Engineer: Which surface of bacterial ribosomal protein uL5 does this minibinder cover?
Target: MSRLKKLYTEEIRKTLQDKFQYENVMQIPVLKKIVISMGLAEAAKDKNLFQAHLEELAVISSQKPLVTRARNSIAGFKLREGQGIGAKVTLRGIRMYDFMDRFCNIVSPRIRDFRGFSCKGDGRGCYSFGLDDQQIFPEVDLDRVKRSQGMNITWVTTAQTDAECLTLLECMGLRFKKAQ
Starting binder: MEMLYKLSEEVTVLFKWDGKTLYGYVYYNGEELFSIEYSPWDGELTEEVIEIALDVVKDELRELQ

Predicted structure:
Amino acid sequence: MSRLKKLYTEEIRKTLQDKFQYENVMQIPVLKKIVISMGLAEAAKDKNLFQAHLEELAVISSQKPLVTRARNSIAGFKLREGQGIGAKVTLRGIRMYDFMDRFCNIVSPRIRDFRGFSCKGDGRGCYSFGLDDQQIFPEVDLDRVKRSQGMNITWVTTAQTDAECLTLLECMGLRFKKAQ
Amino acid sequence: MEMLYKLSEEVTVLFKWDGKTLYGYVYYNGEELFSIEYSPWDGELTEEVIEIALDVVKDELRELQ
Repeated sequence: MSRLKKLYTEEIRKTLQDKFQYENVMQIPVLKKIVISMGLAEAAKDKNLFQAHLEELAVISSQKPLVTRARNSIAGFKLREGQGIGAKVTLRGIRMYDFMDRFCNIVSPRIRDFRGFSCKGDGRGCYSFGLDDQQIFPEVDLDRVKRSQGMNITWVTTAQTDAECLTLLECMGLRFKKAQ
Repeated sequence: MEMLYKLSEEVTVLFKWDGKTLYGYVYYNGEELFSIEYSPWDGELTEEVIEIALDVVKDELRELQ
């Protein structure tokens, strides 16, 4: 069992219950999935670079990425530079908890000038954070990095409000900015 | 192998499996919006592979709106 899954089951659920006073145990928020995505339209112009970024995402997540390819808009809006091709990984279960543990304890302290995550939620129990550089992940071999590549990390939870979502994520190890 | 999934009155997904890779083509009212490719490590087409692909399709559709 993942360390963070054990911590959730043994401690975090109780903390959430005490703070929010849920009527039944099914209301207690839980992390459902982590979605990691890269926009790769620029990288796709170089086949070797494209494959390198897919490999980077695979080692970061310990899971095979899915490639997405957008077509031109039907409603007349044009495809922008840097859109149209991407890669996505959806982490669930033990891989999700292990990634969260690594991210909170190893990766996030390496973010340059990091002062805490924004307290901006989406009002639907999800939280997203953009990274500019894959090199902060220790799994990425710095000697093989050809180009800096950003990514989006989205935490999907069962929380109904931003307050519940952020509290869950903070208990699991994300450090949010205070005084917002 | 080909499989057709109707997600809604407007949205249909056509999956094609070539023995290693699942290709998914997503249509809105008959016009292709985007496609996906997924090559599971074990090389097997299972219900879980289809569910993963559909989950991504639904997420991508939400982002387009």

Analyst: An exposed strand, its flanking loops and the neighboring sheet, all rich in lysine and arginine. The binder's fourth strand pairs with target Val67 through Arg71, and its helix lies across the sheet. Every structure and outcome here is a model's prediction, untested by experiment.

Engineer: The first variant is Glu44→Val/Val56→Phe. Binder Glu44 has no steady contact, and Val56 touches target Leu66. What happens?

Analyst: Predicted binding is about the same, so the starting binder remains the working design. Phe56 also reaches target Lys88, but binder Ile36 loses its contacts, possibly offsetting the gain.

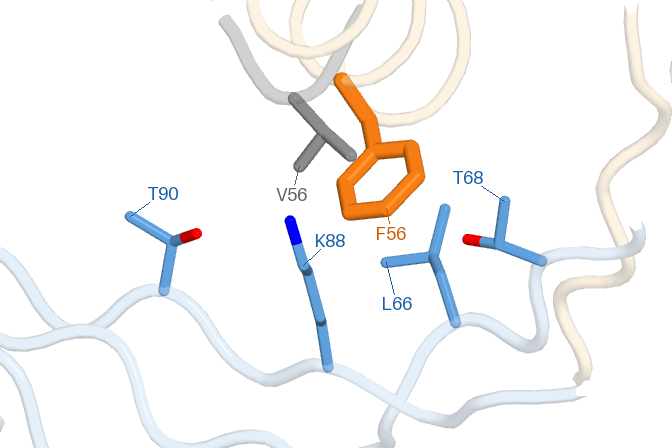
Val56→Phe near target Leu66, Thr68, Lys88 and Thr90, with the old side chain gray, the new orange and the target blue. In every panel, a dashed line is a polar contact in that particular model; the text follows the consensus of the predictions, so the two can differ.

Engineer: And Phe34→Asn/Glu37→Gln/Ala53→Val? Phe34 meets target Ala70, Glu37 pairs backbones with Val67 and salt-bridges Arg69, and Ala53 grazes Leu66.

Analyst: Binding is predicted to be weaker, with no reliable placement of the binder. Neutralizing Glu37 may contribute, but the swaps cannot be separated.

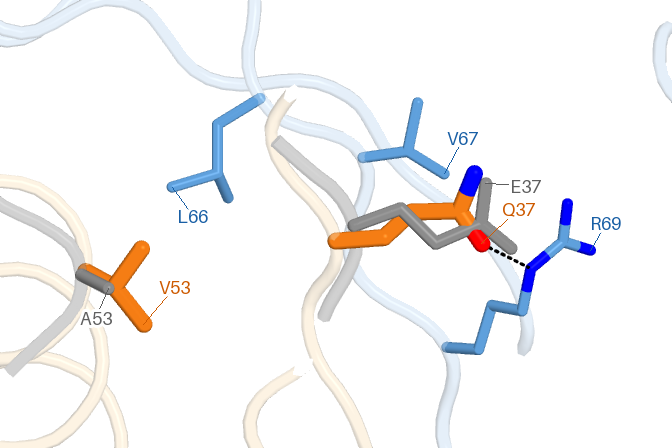
Glu37→Gln and Ala53→Val beside target Leu66, Val67 and Arg69.

Engineer: What about Glu31→Lys/Glu32→Leu/Leu33→Ile? Glu31 and Leu33 touch target Ile74, Glu32 salt-bridges Arg71, and Leu33 bonds to Arg71's backbone.

Analyst: Predicted binding is stronger, and this becomes the working design. Ile33 contacts target Ile74, Phe77 and Leu79 and adds a backbone bond to Asn72. Lys31 hydrogen-bonds to target Ser73's backbone, and Leu32 to Asn72. Together, better nonpolar packing and these bonds seem to outweigh the lost salt bridge.

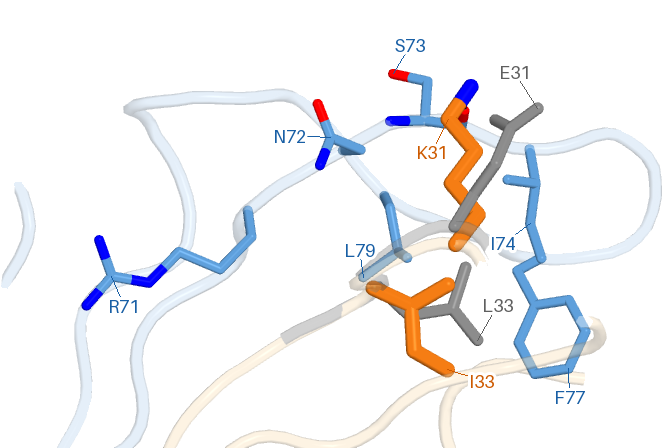
Leu33→Ile and Glu31→Lys among target Arg71, Asn72, Ser73, Ile74, Phe77 and Leu79.

Engineer: Next is Tyr38→Gln/Asp55→Glu. Tyr38 lies against target Lys64, Pro65 and Leu66, while Asp55 salt-bridges target Lys33 and Arg92.

Analyst: The prediction is weaker binding. Glu55 keeps both bridges, but Gln38 retains only Leu66, and binder Ser39 loses its hydrogen bond to target Lys64. Losing the broad ring is the likelier cause.

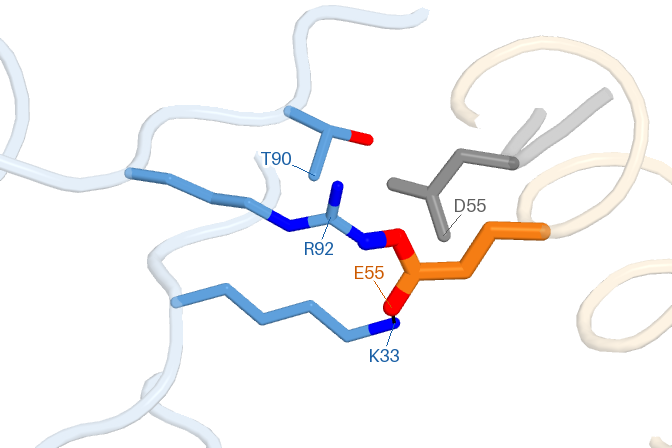
Asp55→Glu with target Lys33, Thr90 and Arg92.

Engineer: How does Tyr38→Phe/Glu63→Phe fare? Tyr38 covers that same patch, and Glu63 salt-bridges target Lys88.

Analyst: Predicted binding is much weaker, and the model finds no convincing complex. The ring survives at 38, so I suspect the lost charge at 63, though the tyrosine's hydroxyl could also matter.

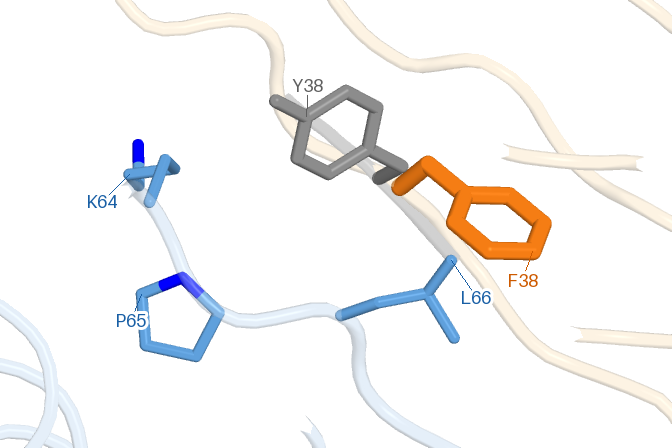
Tyr38→Phe, overlaid on the earlier design's pose, near target Lys64, Pro65 and Leu66.

Engineer: Then Ser35→Asp/Ile36→Val? Ser35 pairs backbones with target Arg69 and hydrogen-bonds to Arg71. Ile36 touches Leu66.

Analyst: Modelled binding is stronger, making this the working design. Asp35 keeps the pairing and salt-bridges both arginines, while Val36 still touches Leu66. The carboxylate between two positive groups is the probable reason, although the binder's helix also gains contacts with target Lys88 and Thr90.

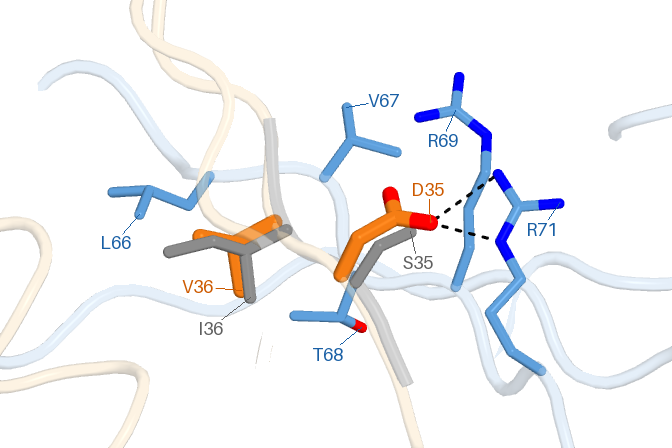
Ser35→Asp and Ile36→Val along target Leu66, Val67, Thr68, Arg69 and Arg71.

Engineer: Consider Tyr28→Phe/Val56→Glu/Leu64→Asp. Tyr28 touches target Ile74 and Phe77, and Val56 touches Leu66 and Lys88. Binder Leu64 rests against Leu79 and bonds to Lys78's backbone.

Analyst: Much weaker binding is predicted. Phe28 keeps its contacts, and Glu56 gains a salt bridge to target Lys88 and hydrogen bonds to Thr90. Asp64, however, only brushes target Gly76. Losing the leucine's grip and partly burying a charge at 56 could both be costly.

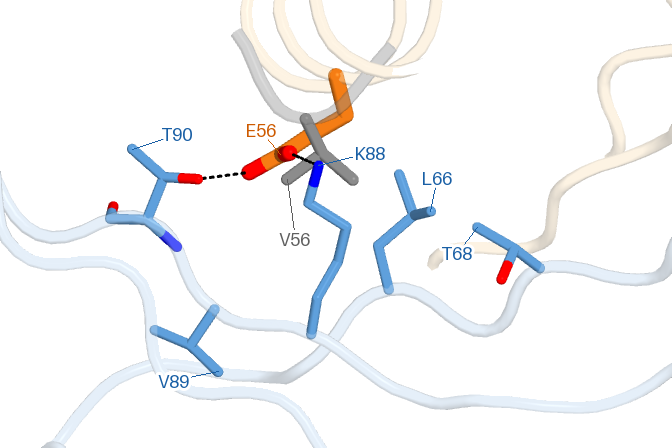
Val56→Glu with target Leu66, Thr68, Lys88, Val89 and Thr90.

Engineer: What of Ile33→Gln/Asp59→His? Ile33 sits against target Ile74, Phe77 and Leu79. Asp59 salt-bridges target Lys33 and hydrogen-bonds to Thr90.

Analyst: Predicted binding becomes far weaker, leaving no trustworthy pose. A polar amide probably suits that oily patch poorly, and histidine cannot supply the negative charge. Either could be responsible.

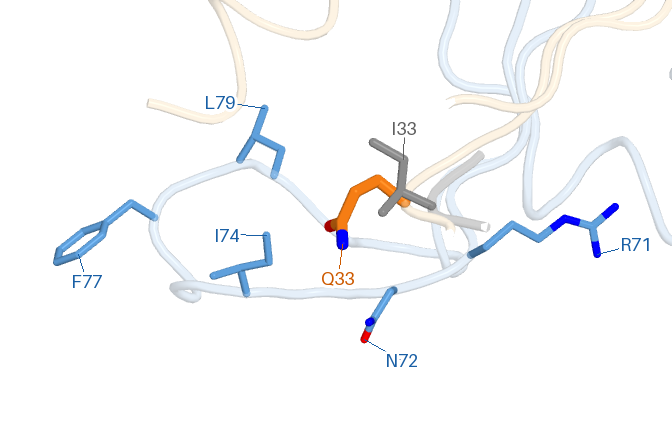
Ile33→Gln near target Arg71, Asn72, Ile74, Phe77 and Leu79.

Engineer: And Gly43→Glu/Lys58→Arg? Neither binder residue has a steady target contact.

Analyst: Binding comes out stronger in the prediction, and the working design takes both swaps. Neither new side chain makes steady contact either. Binder Glu60 regains its touch on target Thr68, but the contacts do not really explain the result.

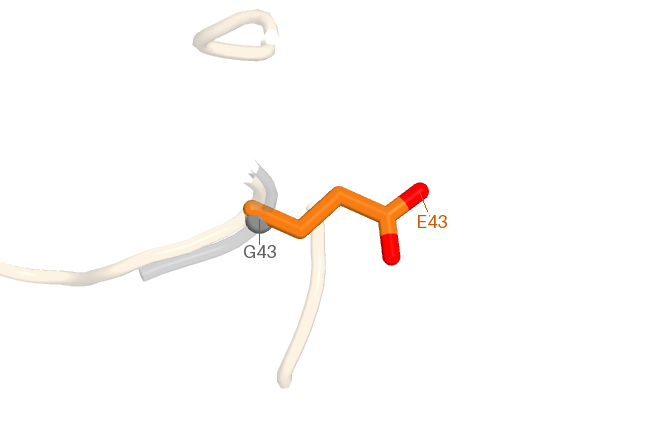
Gly43→Glu, with no target residue close enough to draw.

Engineer: Now Leu32→Asp/Glu37→Phe. Leu32 leans on target Arg71 and bonds to Asn72, while Glu37 salt-bridges Arg69.

Analyst: Expected binding is weaker. Asp32 gains a salt bridge to target Arg71, and Phe37 lies against Val67 and Arg69, with backbone bonds intact. These apparently fail to replace the leucine's packing and the glutamate's bridge.

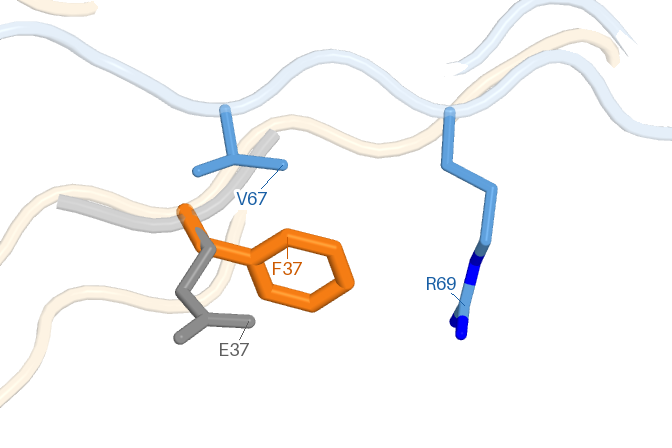
Glu37→Phe beside target Val67 and Arg69.

Engineer: How about Leu4→Phe/Ile33→Tyr/Asp35→Thr? Leu4 has no lasting contact, Ile33 covers the target's nonpolar patch, and Asp35 bridges Arg69 and Arg71.

Analyst: The model predicts much weaker binding. Phe4 stays off the interface. Tyr33 keeps target Ile74 but misses Phe77 and Leu79, perhaps being too bulky to fit. Thr35 hydrogen-bonds to Arg71 but forfeits both salt bridges, so two losses coincide.

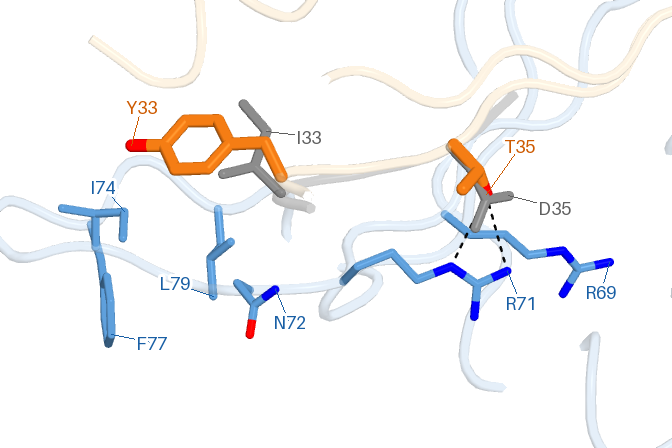
Ile33→Tyr and Asp35→Thr with target Arg69, Arg71, Asn72, Ile74, Phe77 and Leu79.

Engineer: And Asp35→Lys/Glu63→Arg? Asp35 bridges those target arginines, and Glu63 bridges target Lys88.

Analyst: Predicted binding is far weaker, with no dependable docking arrangement. Both swaps put positive charge where positive target residues lie, presumably turning attraction into repulsion.

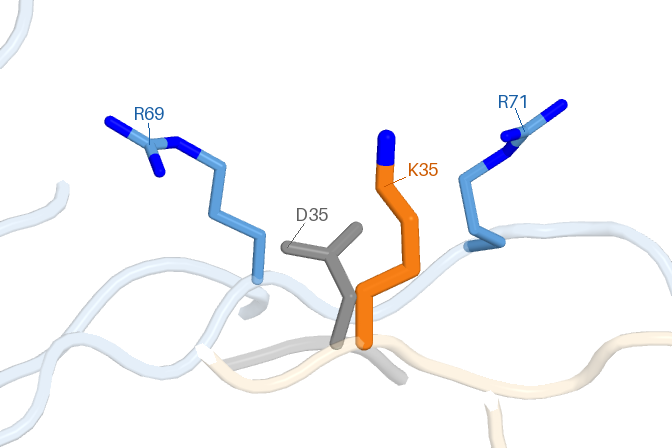
Asp35→Lys next to target Arg69 and Arg71.

Engineer: What follows from Phe34→Leu/Asp59→Asn? Phe34 skims target Arg69, Ala70 and Arg71. Asp59 engages target Lys33, Val35 and Thr90.

Analyst: Computed binding is much weaker. Leu34 touches target Arg69, but Asn59 only grazes Lys33, without the salt bridge or the Thr90 bond. Asparagine nearly matches aspartate in shape, suggesting that charge matters here, though the swap at 34 may share the cost.

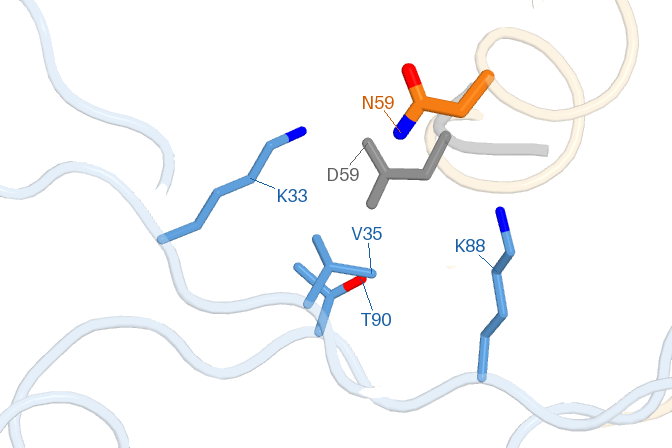
Asp59→Asn near target Lys33, Val35, Lys88 and Thr90.

Engineer: Take Phe34→Ile/Glu37→Met. Phe34 has just that light contact, and Glu37 pairs with target Val67 and bridges Arg69.

Analyst: Binding is modelled as far weaker. Met37 keeps the backbone pairing and rests against target Val67, but the salt bridge disappears. Ile34 makes only slight contact. The missing charge probably hurts, and Phe34 may also support the binder's own fold, which these contacts cannot show.

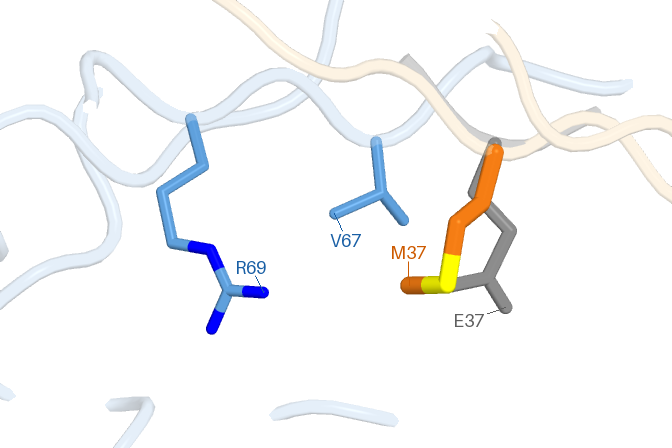
Glu37→Met beside target Val67 and Arg69.

Engineer: What about Ile33→Asn/Glu60→Asp? Ile33 contacts target Ile74, Phe77 and Leu79, while Glu60 touches Thr68 and salt-bridges Lys88.

Analyst: Predicted binding ends up much weaker. Asp60 keeps its bridge but loses target Thr68. Asn33 makes backbone bonds yet leaves all three nonpolar partners, and binder Tyr28 and Lys31 lose contacts there too. Strand pairing alone seems insufficient.

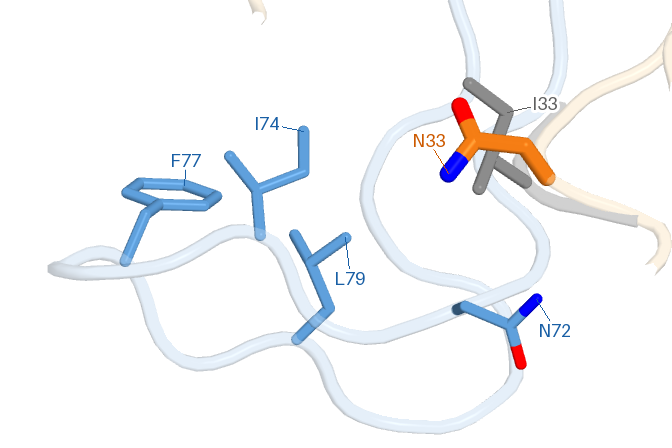
Ile33→Asn near target Asn72, Ile74, Phe77 and Leu79.

Engineer: Which design comes out best overall?

Analyst: The one carrying Glu31→Lys/Glu32→Leu/Leu33→Ile, Ser35→Asp/Ile36→Val and Gly43→Glu/Lys58→Arg. Its predicted binding is far stronger than the starting binder's, and its interface is confidently modelled.
Final binder: MEMLYKLSEEVTVLFKWDGKTLYGYVYYNGKLIFDVEYSPWDEELTEEVIEIALDVVRDELRELQ

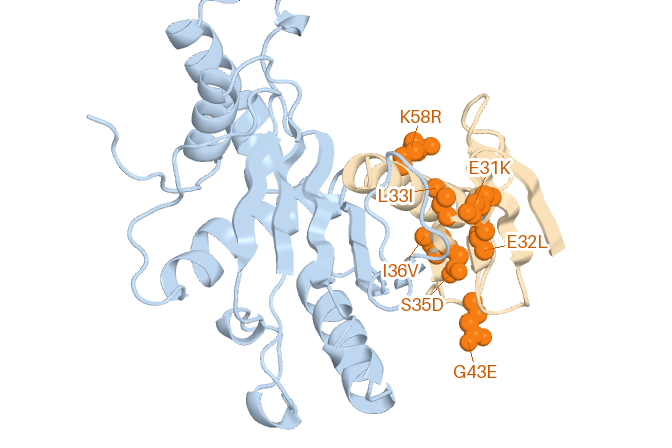
The whole final complex, target pale blue and binder pale orange, with side chains that differ from the start as orange spheres.

Engineer: So what does this target want from a binder?

Analyst: The predictions favor a strand paired with target Val67 through Asn72, with acidic side chains at binder 35 and 37 facing Arg69 and Arg71. They favor isoleucine at binder 33 against target Ile74, Phe77 and Leu79, supported by binder Tyr28 and Leu64, and tyrosine at 38 over target Lys64 and Leu66. On the helix, binder Asp55, Asp59, Glu60 and Glu63 complement target Arg92, Lys33 and Lys88, around a nonpolar residue at binder 56.

Since swaps come in groups, each preference is an inference. The predictions argue against neutralizing or reversing the acids at binder 35, 37, 59 and 63, putting polar or bulky residues at 33, replacing Phe34, or giving up nonpolar contact at 32, 38 and 64.